# A helical minibinder on a Suppressor of fused-like surface

The surface covered by this binder combined helix, strand and loop, with nonpolar side chains lying beside acidic ones. It belonged to a Suppressor of fused-like domain-containing protein from a Candidatus Helarchaeota archaeon. Every structure and outcome below was computed, and no affinity measurement supports them.

Target sequence: MGPLNGIILSIVDEKGPHPQFWYPNFASFAEIYNSAVKSFSIMIGEKTYREKSPRELTCFGILPFPDVKSIGFIHFFGTEDIRTPKKMEGDLPSTITLLFPESYRDEVCKKSPKLHQFLERESKDLWSSLQNDNSSSDILSEFYHKIEKYFDNL

Starting binder, 69 residues: MSARAIALLVLWLIAAGVSREQILEVYARLDRANPEVFASPEHRRDMRRRARAKGHEDIFEEYIALRDA

Structure prediction before any mutation:
């Protein structure tokens, strides 16, 4: 039995924030949608620190998701390099949200720097694979179990 | 992030009720991470156009005025 309740990959587009992919089918669509919207609220959180942040806008946050009985680790990424804007017309604000059981709060907080580094390494390849492959459920399942293995070995 | 992505995020936060003061801070965060986008006249025009379409050009112009001061 792995530590995750689920994962949600979300975007903001012209219609606002919404989920693009999730695994497994762990909740109703309404609950998944509300979780996707909530994931973007980390952008208005107080901050990581009072000091000026580095130029990288890869940020993360931890929020409760009581509707799905979870504590969520949220990885935010904005990926467009201004040198290639046409290639990245699908460039959108995006999150990967890892939902853990609520009892995992302290462990998730403790492991969060390593979770951030892992997602920073993996997020762009994952997103690229999902956009280019009709086997999205297999890709998500593999990623889900890769996260669980990584988290358990920390 | 692209100018499009920046505009989409900020305009959604405004629609969700985030205060003007917090929106200026979000613009500042995004500028620090993407200074070339906020410096580019082409990208500024795109962000301005998108903000105008949603009725929020004045907040964008306020941020640019603060940035350029």

The binder's first helix initially ran across target Asp13, Glu14, Pro17, Met43, Ile44, Phe76 and the loop from Asp91 to Pro93. Its second helix reached Met43 and Leu57. Each step made one or more swaps in the incumbent, the best design up to that point, and was judged against it.

## 1. L8R

It would seem that L8R lowered predicted affinity for the target. Binder Leu8, in the first helix, had rested against target Asp13 and Glu14, whereas the arginine variant could not be placed reliably. A positive charge might look well suited to these acids, but acidic residues also offer carbon atoms for packing, which leucine may have fitted better.

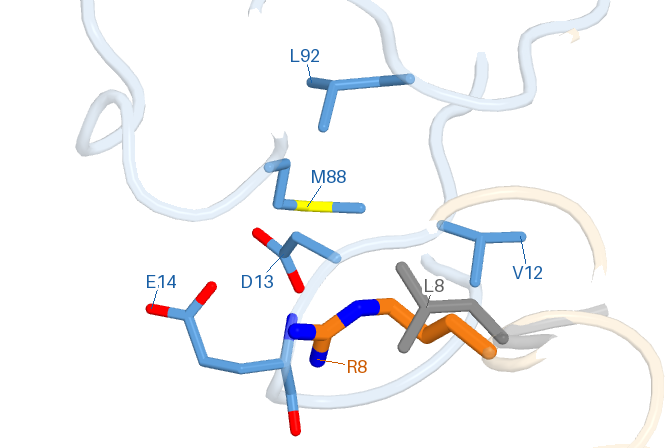
L8R beside target Asp13, Glu14 and Leu92, with the old side chain gray, the new one orange and target residues blue. Only one of the repeated predictions is pictured each time, with dashes for its possible hydrogen bonds; only those that persist from model to model count as bonds in the text.

## 2. L30Y

It seems that L30Y, when placed in the incumbent, was unfavorable to predicted binding. Binder Leu30, in the second helix, had lain against target Leu57, a simple nonpolar pairing. With tyrosine the binding arrangement became uncertain, perhaps because a long, rigid ring with a polar tip could not occupy the same space.

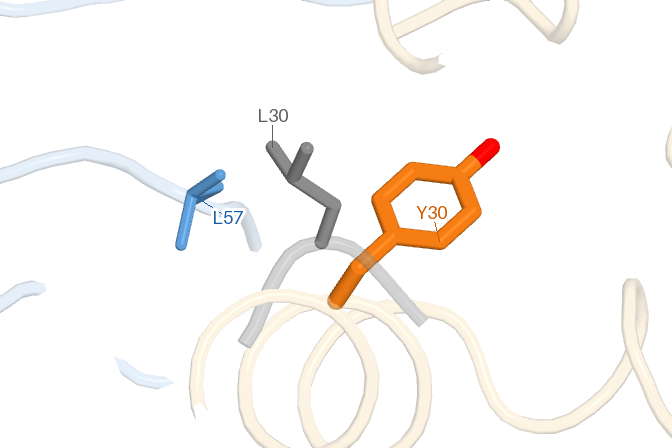
L30Y and target Leu57.

## 3. E25A and L66A

Relative to the incumbent, E25A with L66A strengthened the modelled association. Neither binder position, in the second and fifth helices respectively, touched the target consistently before or after, so contacts did not explain the gain. Alanine suits helices and may have helped the binder's own fold, although neither swap could be credited separately. Both were carried forward.

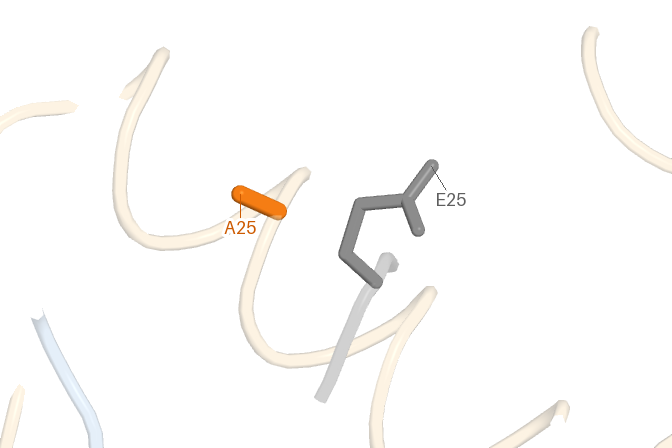
E25A, with no target residue near enough to draw.

## 4. L24F

It would seem that L24F left predicted affinity about where it was. Neither leucine nor phenylalanine at this position in the binder's second helix made lasting contact with the target, so the larger ring apparently had nothing there to bury. The incumbent kept Leu24.

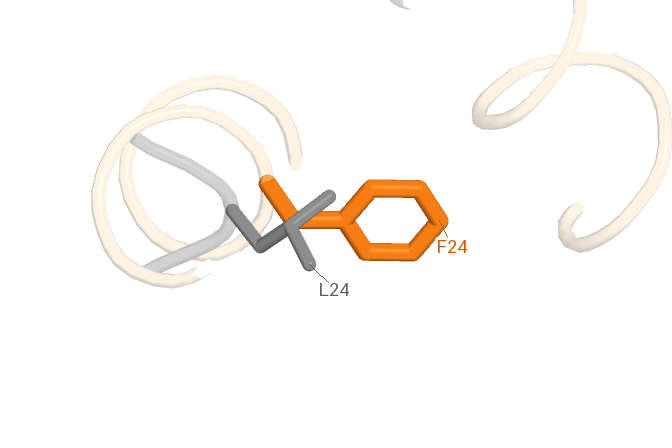
L24F, with no target residue within drawing range.

## 5. L9W and R32Y

Placed together in the incumbent, L9W and R32Y seemed highly unfavorable to computed binding. Binder Leu9, in the first helix, had nestled against target Met43, Phe76 and Pro93, while Arg32, in the second, formed a salt bridge with target Glu51. No dependable complex emerged for the variant. Tryptophan may have overfilled a nonpolar site, and tyrosine could not supply arginine's charge, but their effects could not be separated.

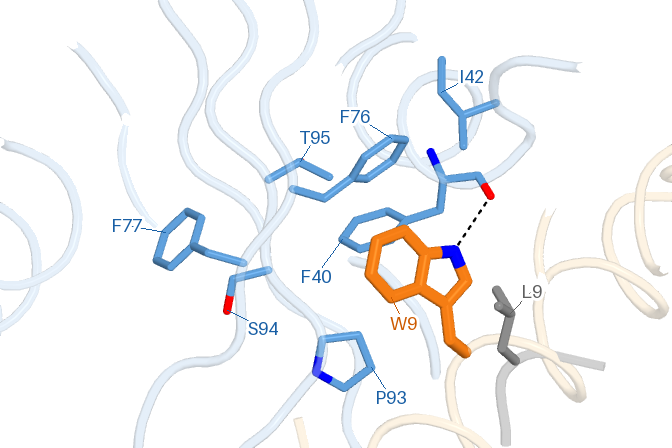
L9W among target Phe40, Phe76 and Pro93.

## 6. L8M

Relative to the incumbent, L8M weakened the predicted association. Methionine preserved the binder's contacts with target Asp13 and Glu14 and also reached Leu92, yet the wider reach did not help. Since both methionine and arginine are longer and more flexible than leucine, the results suggested a preference for its compact, branched shape.

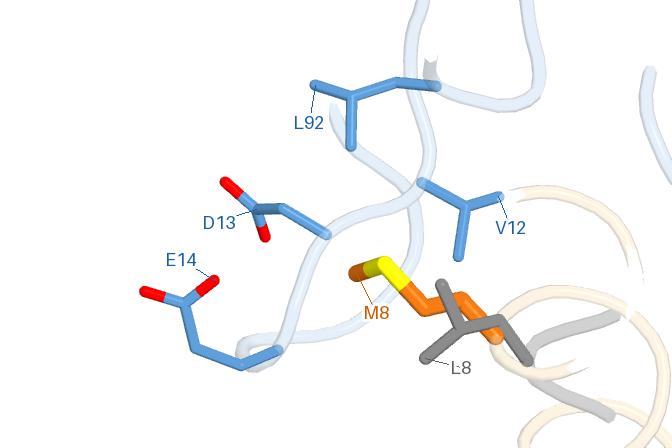
L8M near target Asp13, Glu14 and Leu92.

## 7. R4F

It would seem that R4F reduced computed affinity. Binder Arg4, early in the first helix, had formed a salt bridge with target Glu14. Phenylalanine leaned on target Glu89 instead, and elsewhere binder Arg29 gained a hydrogen bond to the backbone of target Ile42. These contacts apparently did not repay the loss of a charge pair in such acidic surroundings.

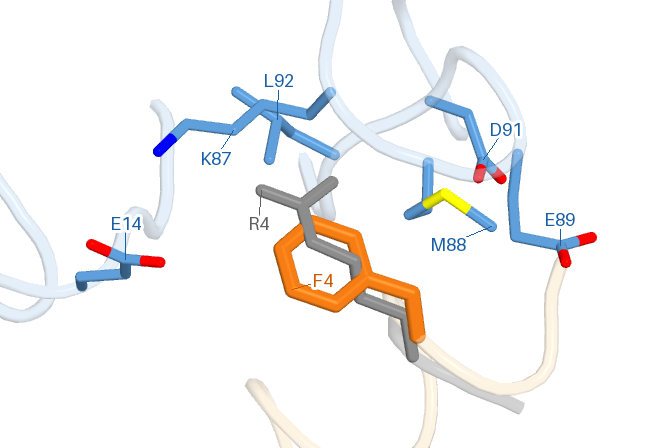
R4F near target Glu14, Glu89 and Asp91.

## 8. L8R and Q22N

It seems that L8R with Q22N was very unfavorable to predicted binding in the incumbent. Binder Leu8 had covered target Asp13 and Glu14, and Gln22, in the second helix, had just grazed target Ile44. The variant's position on the target was unresolved. L8R had already fared poorly in an earlier background, and asparagine is shorter and less suited to helices than glutamine, but its share of the loss remained unknown.

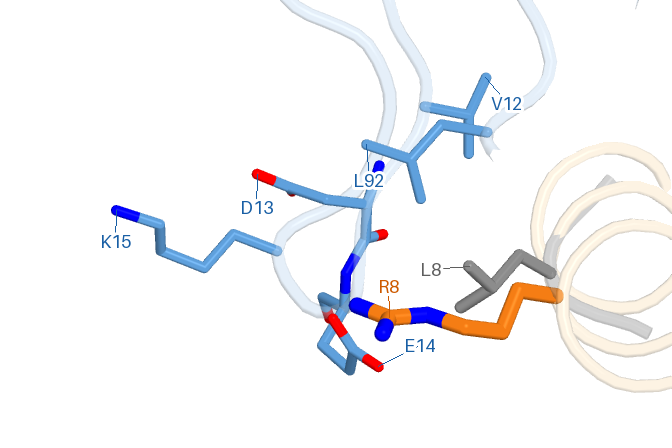
L8R, laid onto the earlier design's pose, beside target Asp13, Glu14 and Lys15.

## 9. Q22W

Relative to the incumbent, Q22W weakened the computed association. A large ring might have turned binder Gln22's faint contact with target Ile44 into substantial packing, but no trustworthy arrangement was obtained. This edge of the interface may have suited a flexible polar side chain better.

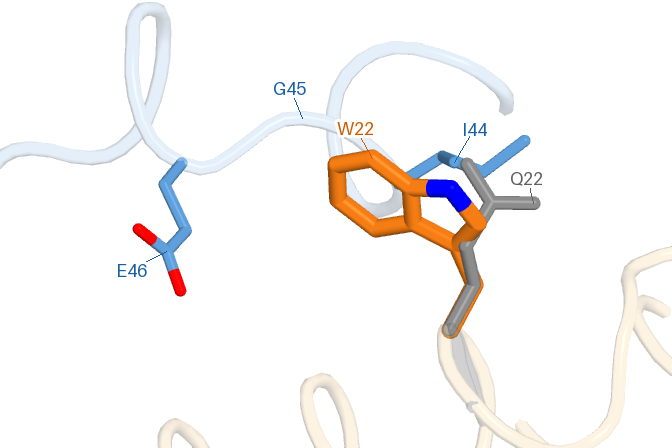
Q22W, superimposed on the earlier design's pose, near target Ile44, Gly45 and Glu46.

## 10. Q22Y

It would seem that Q22Y lowered predicted affinity sharply. The binder's light touch on target Ile44 again gave way to an uncertain complex. Both aromatic swaps thus argued for keeping glutamine, although the contacts did not explain why the smaller tyrosine fared worse than tryptophan.

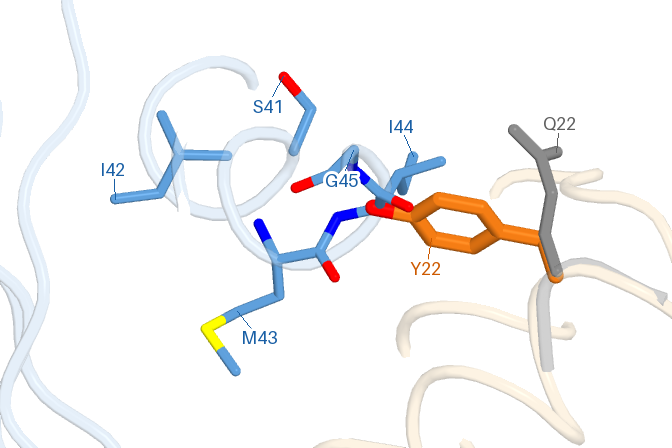
Q22Y, laid onto the earlier design's pose, near target Met43, Ile44 and Gly45.

## 11. M1Y and R32Y

When placed in the incumbent, M1Y with R32Y seemed unfavorable to modelled binding. At the binder's N-terminus, tyrosine kept methionine's contacts with target Phe76 and Pro93, extended to Phe77 and Gly78, and hydrogen-bonded to the Phe77 backbone. Binder Tyr32 lay against target Pro54 and Thr58, replacing the salt bridge to Glu51. The lost charge pair may have outweighed the added packing, but neither swap was tested alone.

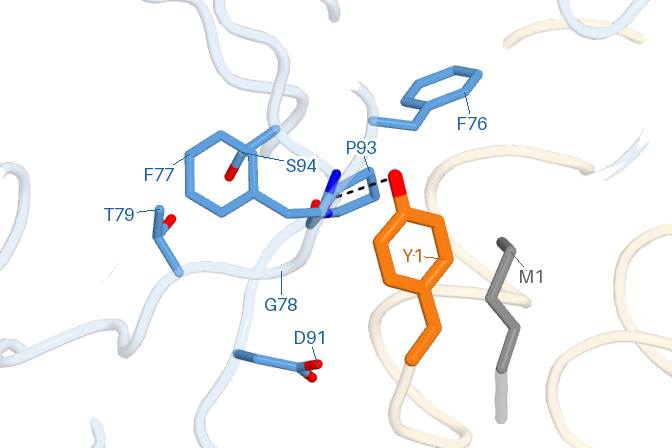
M1Y beside target Phe76, Phe77, Gly78 and Pro93.

## 12. A5S and R29P

Relative to the incumbent, A5S with R29P greatly weakened the predicted association. Binder Ala5, in the first helix, had fitted against target Asp91, Leu92 and Pro93. Arg29, in the second, had rested on target Met43 and Tyr49 and hydrogen-bonded to the Met43 backbone. The variant found no reliable placement. Serine brought a hydroxyl into a close contact, while proline removed arginine's hydrogen-bond donors and probably disturbed the helix. Either could have contributed.

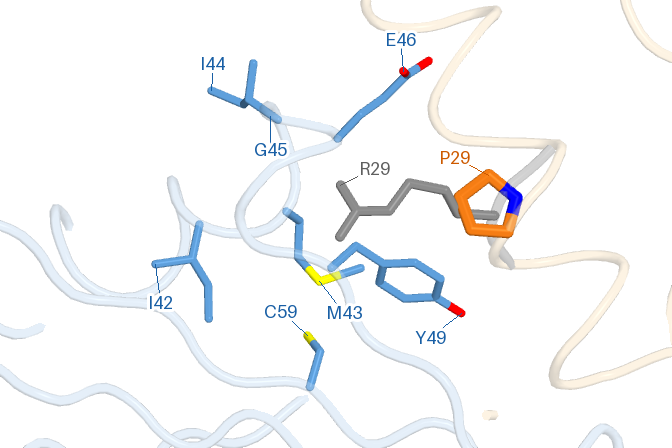
R29P, superimposed on the earlier design's pose, near target Met43, Ile44 and Tyr49.

## 13. M1A

It would seem that M1A cut computed affinity severely. Binder Met1 had reached target Phe76 and Pro93, and with only a methyl group in its place the complex became poorly defined. Despite lying at the end of the chain, methionine appeared to be an anchor, long enough to cover nonpolar surface that alanine could not.

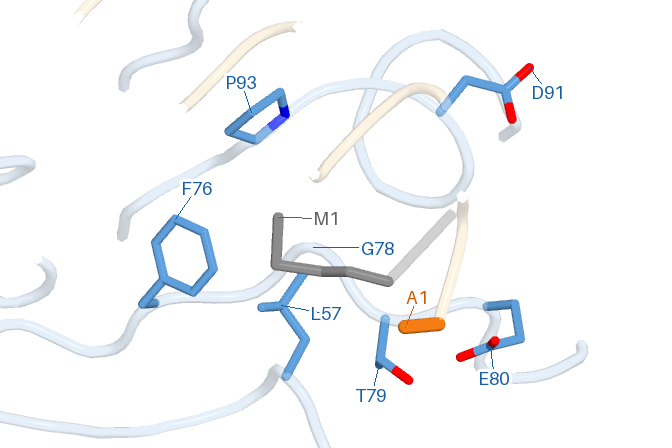
M1A near target Leu57, Phe76 and Pro93.

## 14. L8D

It seems that L8D, introduced into the incumbent, was strongly unfavorable to predicted binding. It put a negative charge where binder Leu8 had met target Asp13 and Glu14, and no convincing complex resulted. Repulsion probably compounded the loss of packing. Leucine had now outperformed positive, negative and flexible nonpolar replacements, consistent with a site that favored both its shape and its neutrality.

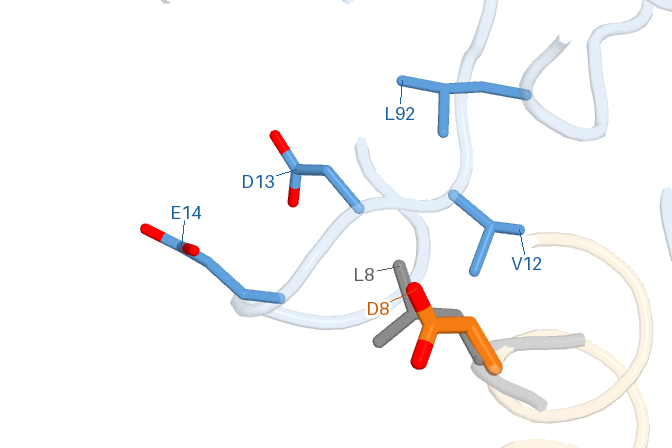
L8D beside target Val12, Asp13 and Glu14.

## 15. L13F

Relative to the incumbent, L13F strengthened the predicted association. Binder Leu13, in the first helix, had touched target Ile44, whereas phenylalanine spanned Phe40, Met43 and Ile44. The broad ring plausibly filled out a nonpolar patch that leucine only partly covered. Elsewhere, binder Val26 came against target Ile44, and Arg29 gained hydrogen bonds to the backbones of target Ile42 and Thr58. Phe13 joined the incumbent.

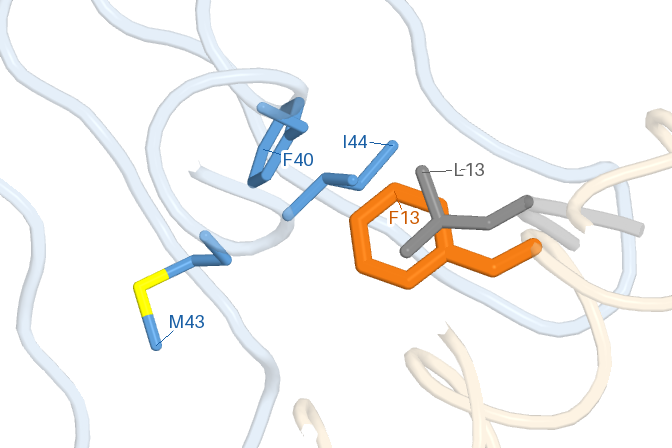
L13F against target Phe40, Met43 and Ile44.

## 16. F13E and R50K

It would seem that F13E with R50K left predicted affinity far lower. Binder Phe13 had covered target Phe40, Met43 and Ile44, while Arg50, in the fourth helix, had no persistent target contact in this incumbent. The variant could not be positioned with confidence. Placing a carboxylate on a nonpolar patch was the likelier cause, though the conservative lysine swap could not be cleared.

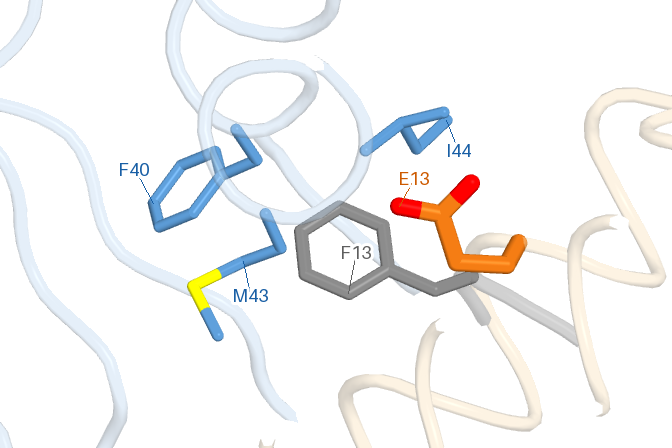
F13E near target Phe40, Met43 and Ile44.

## 17. A33P

It seems that A33P, when placed in the incumbent, was highly favorable to predicted binding. Binder Ala33, in the loop after the second helix, had by then no stable target contact, whereas proline settled against target Glu56 and Leu57. Its ring offered a packing surface and may have stiffened the loop.

Other contacts rearranged. Binder Met1 reached target Leu57, Trp12 reached Val37, and Arg29 exchanged its hydrogen bonds to the target's Ile42 and Thr58 backbones for one to the Leu57 backbone. Binder Leu30 lost a contact with target Met43. Pro33 was carried forward.

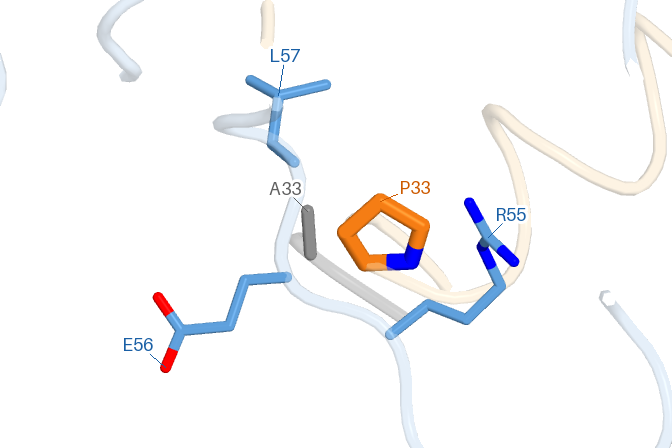
A33P beside target Arg55, Glu56 and Leu57.

## 18. E42Q

Relative to the incumbent, E42Q markedly weakened the modelled association. Neither side chain at this position in the binder's fourth helix held a contact with the target, yet the binder shifted. Its Pro33 left target Leu57, its Arg29 moved its hydrogen bond from the Leu57 backbone to that of Met43, and its Leu30 returned to Met43. Binder Arg32 also drew away from the like charge of target Arg55. Losing the Leu57 contacts may have been costly, but local contacts did not explain why removing this charge caused the shift.

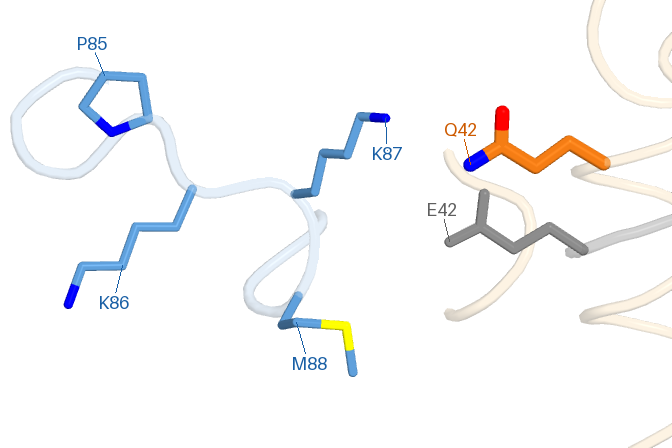
E42Q with target Pro85, Lys86, Lys87 and Met88.

## What the target favored

The best design came from step 17 and carried L13F, E25A, A33P and L66A. Its interface was modelled with confidence, and it was predicted to bind far better than the starting binder.

Final sequence: MSARAIALLVLWFIAAGVSREQILAVYARLDRPNPEVFASPEHRRDMRRRARAKGHEDIFEEYIAARDA

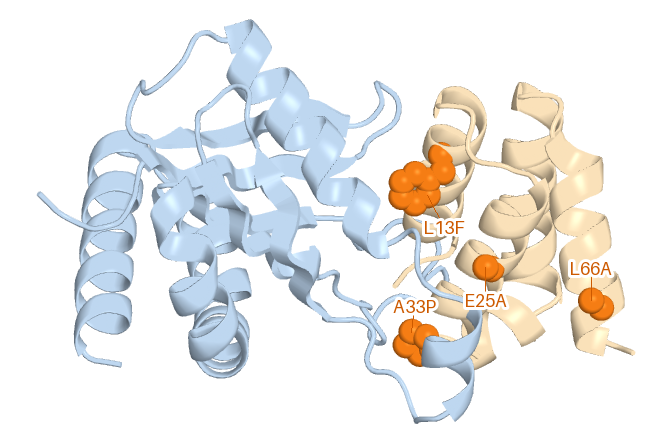
The whole final complex, with the target pale blue, the binder pale orange and side chains differing from the start as orange spheres.

The predictions favored nonpolar side chains of matched size along the binder's N-terminus and first helix. Met1 supplied reach to target Leu57, Phe76 and Pro93, compact Leu8 fitted Asp13 and Glu14, and aromatic Phe13 covered Phe40, Met43 and Ile44. Small Ala5 against target Asp91 to Pro93, Leu9 against Phe40, Phe76 and Pro93, and Trp12 against Pro17 and Val37 completed this face, though none was varied alone.

Around it, the models favored a positive binder Arg4 paired with target Glu14 and a rigid Pro33 against target Glu56 and Leu57. In the final complex, binder Ser2 also hydrogen-bonded to target Asp91, Arg29 to the Leu57 backbone, and Arg50 formed a salt bridge with Glu14.

The predictions argued against truncating binder Met1, charging or lengthening Leu8, putting aromatic rings at positions 4, 22 or 30, and neutralizing Glu42. Tryptophan at 9, an acid at 13 and proline at 29 were also suspect, though each was seen only alongside another swap. Added bulk was favored where a nonpolar target patch lay ready for it, and additional contacts alone did not ensure stronger predicted binding.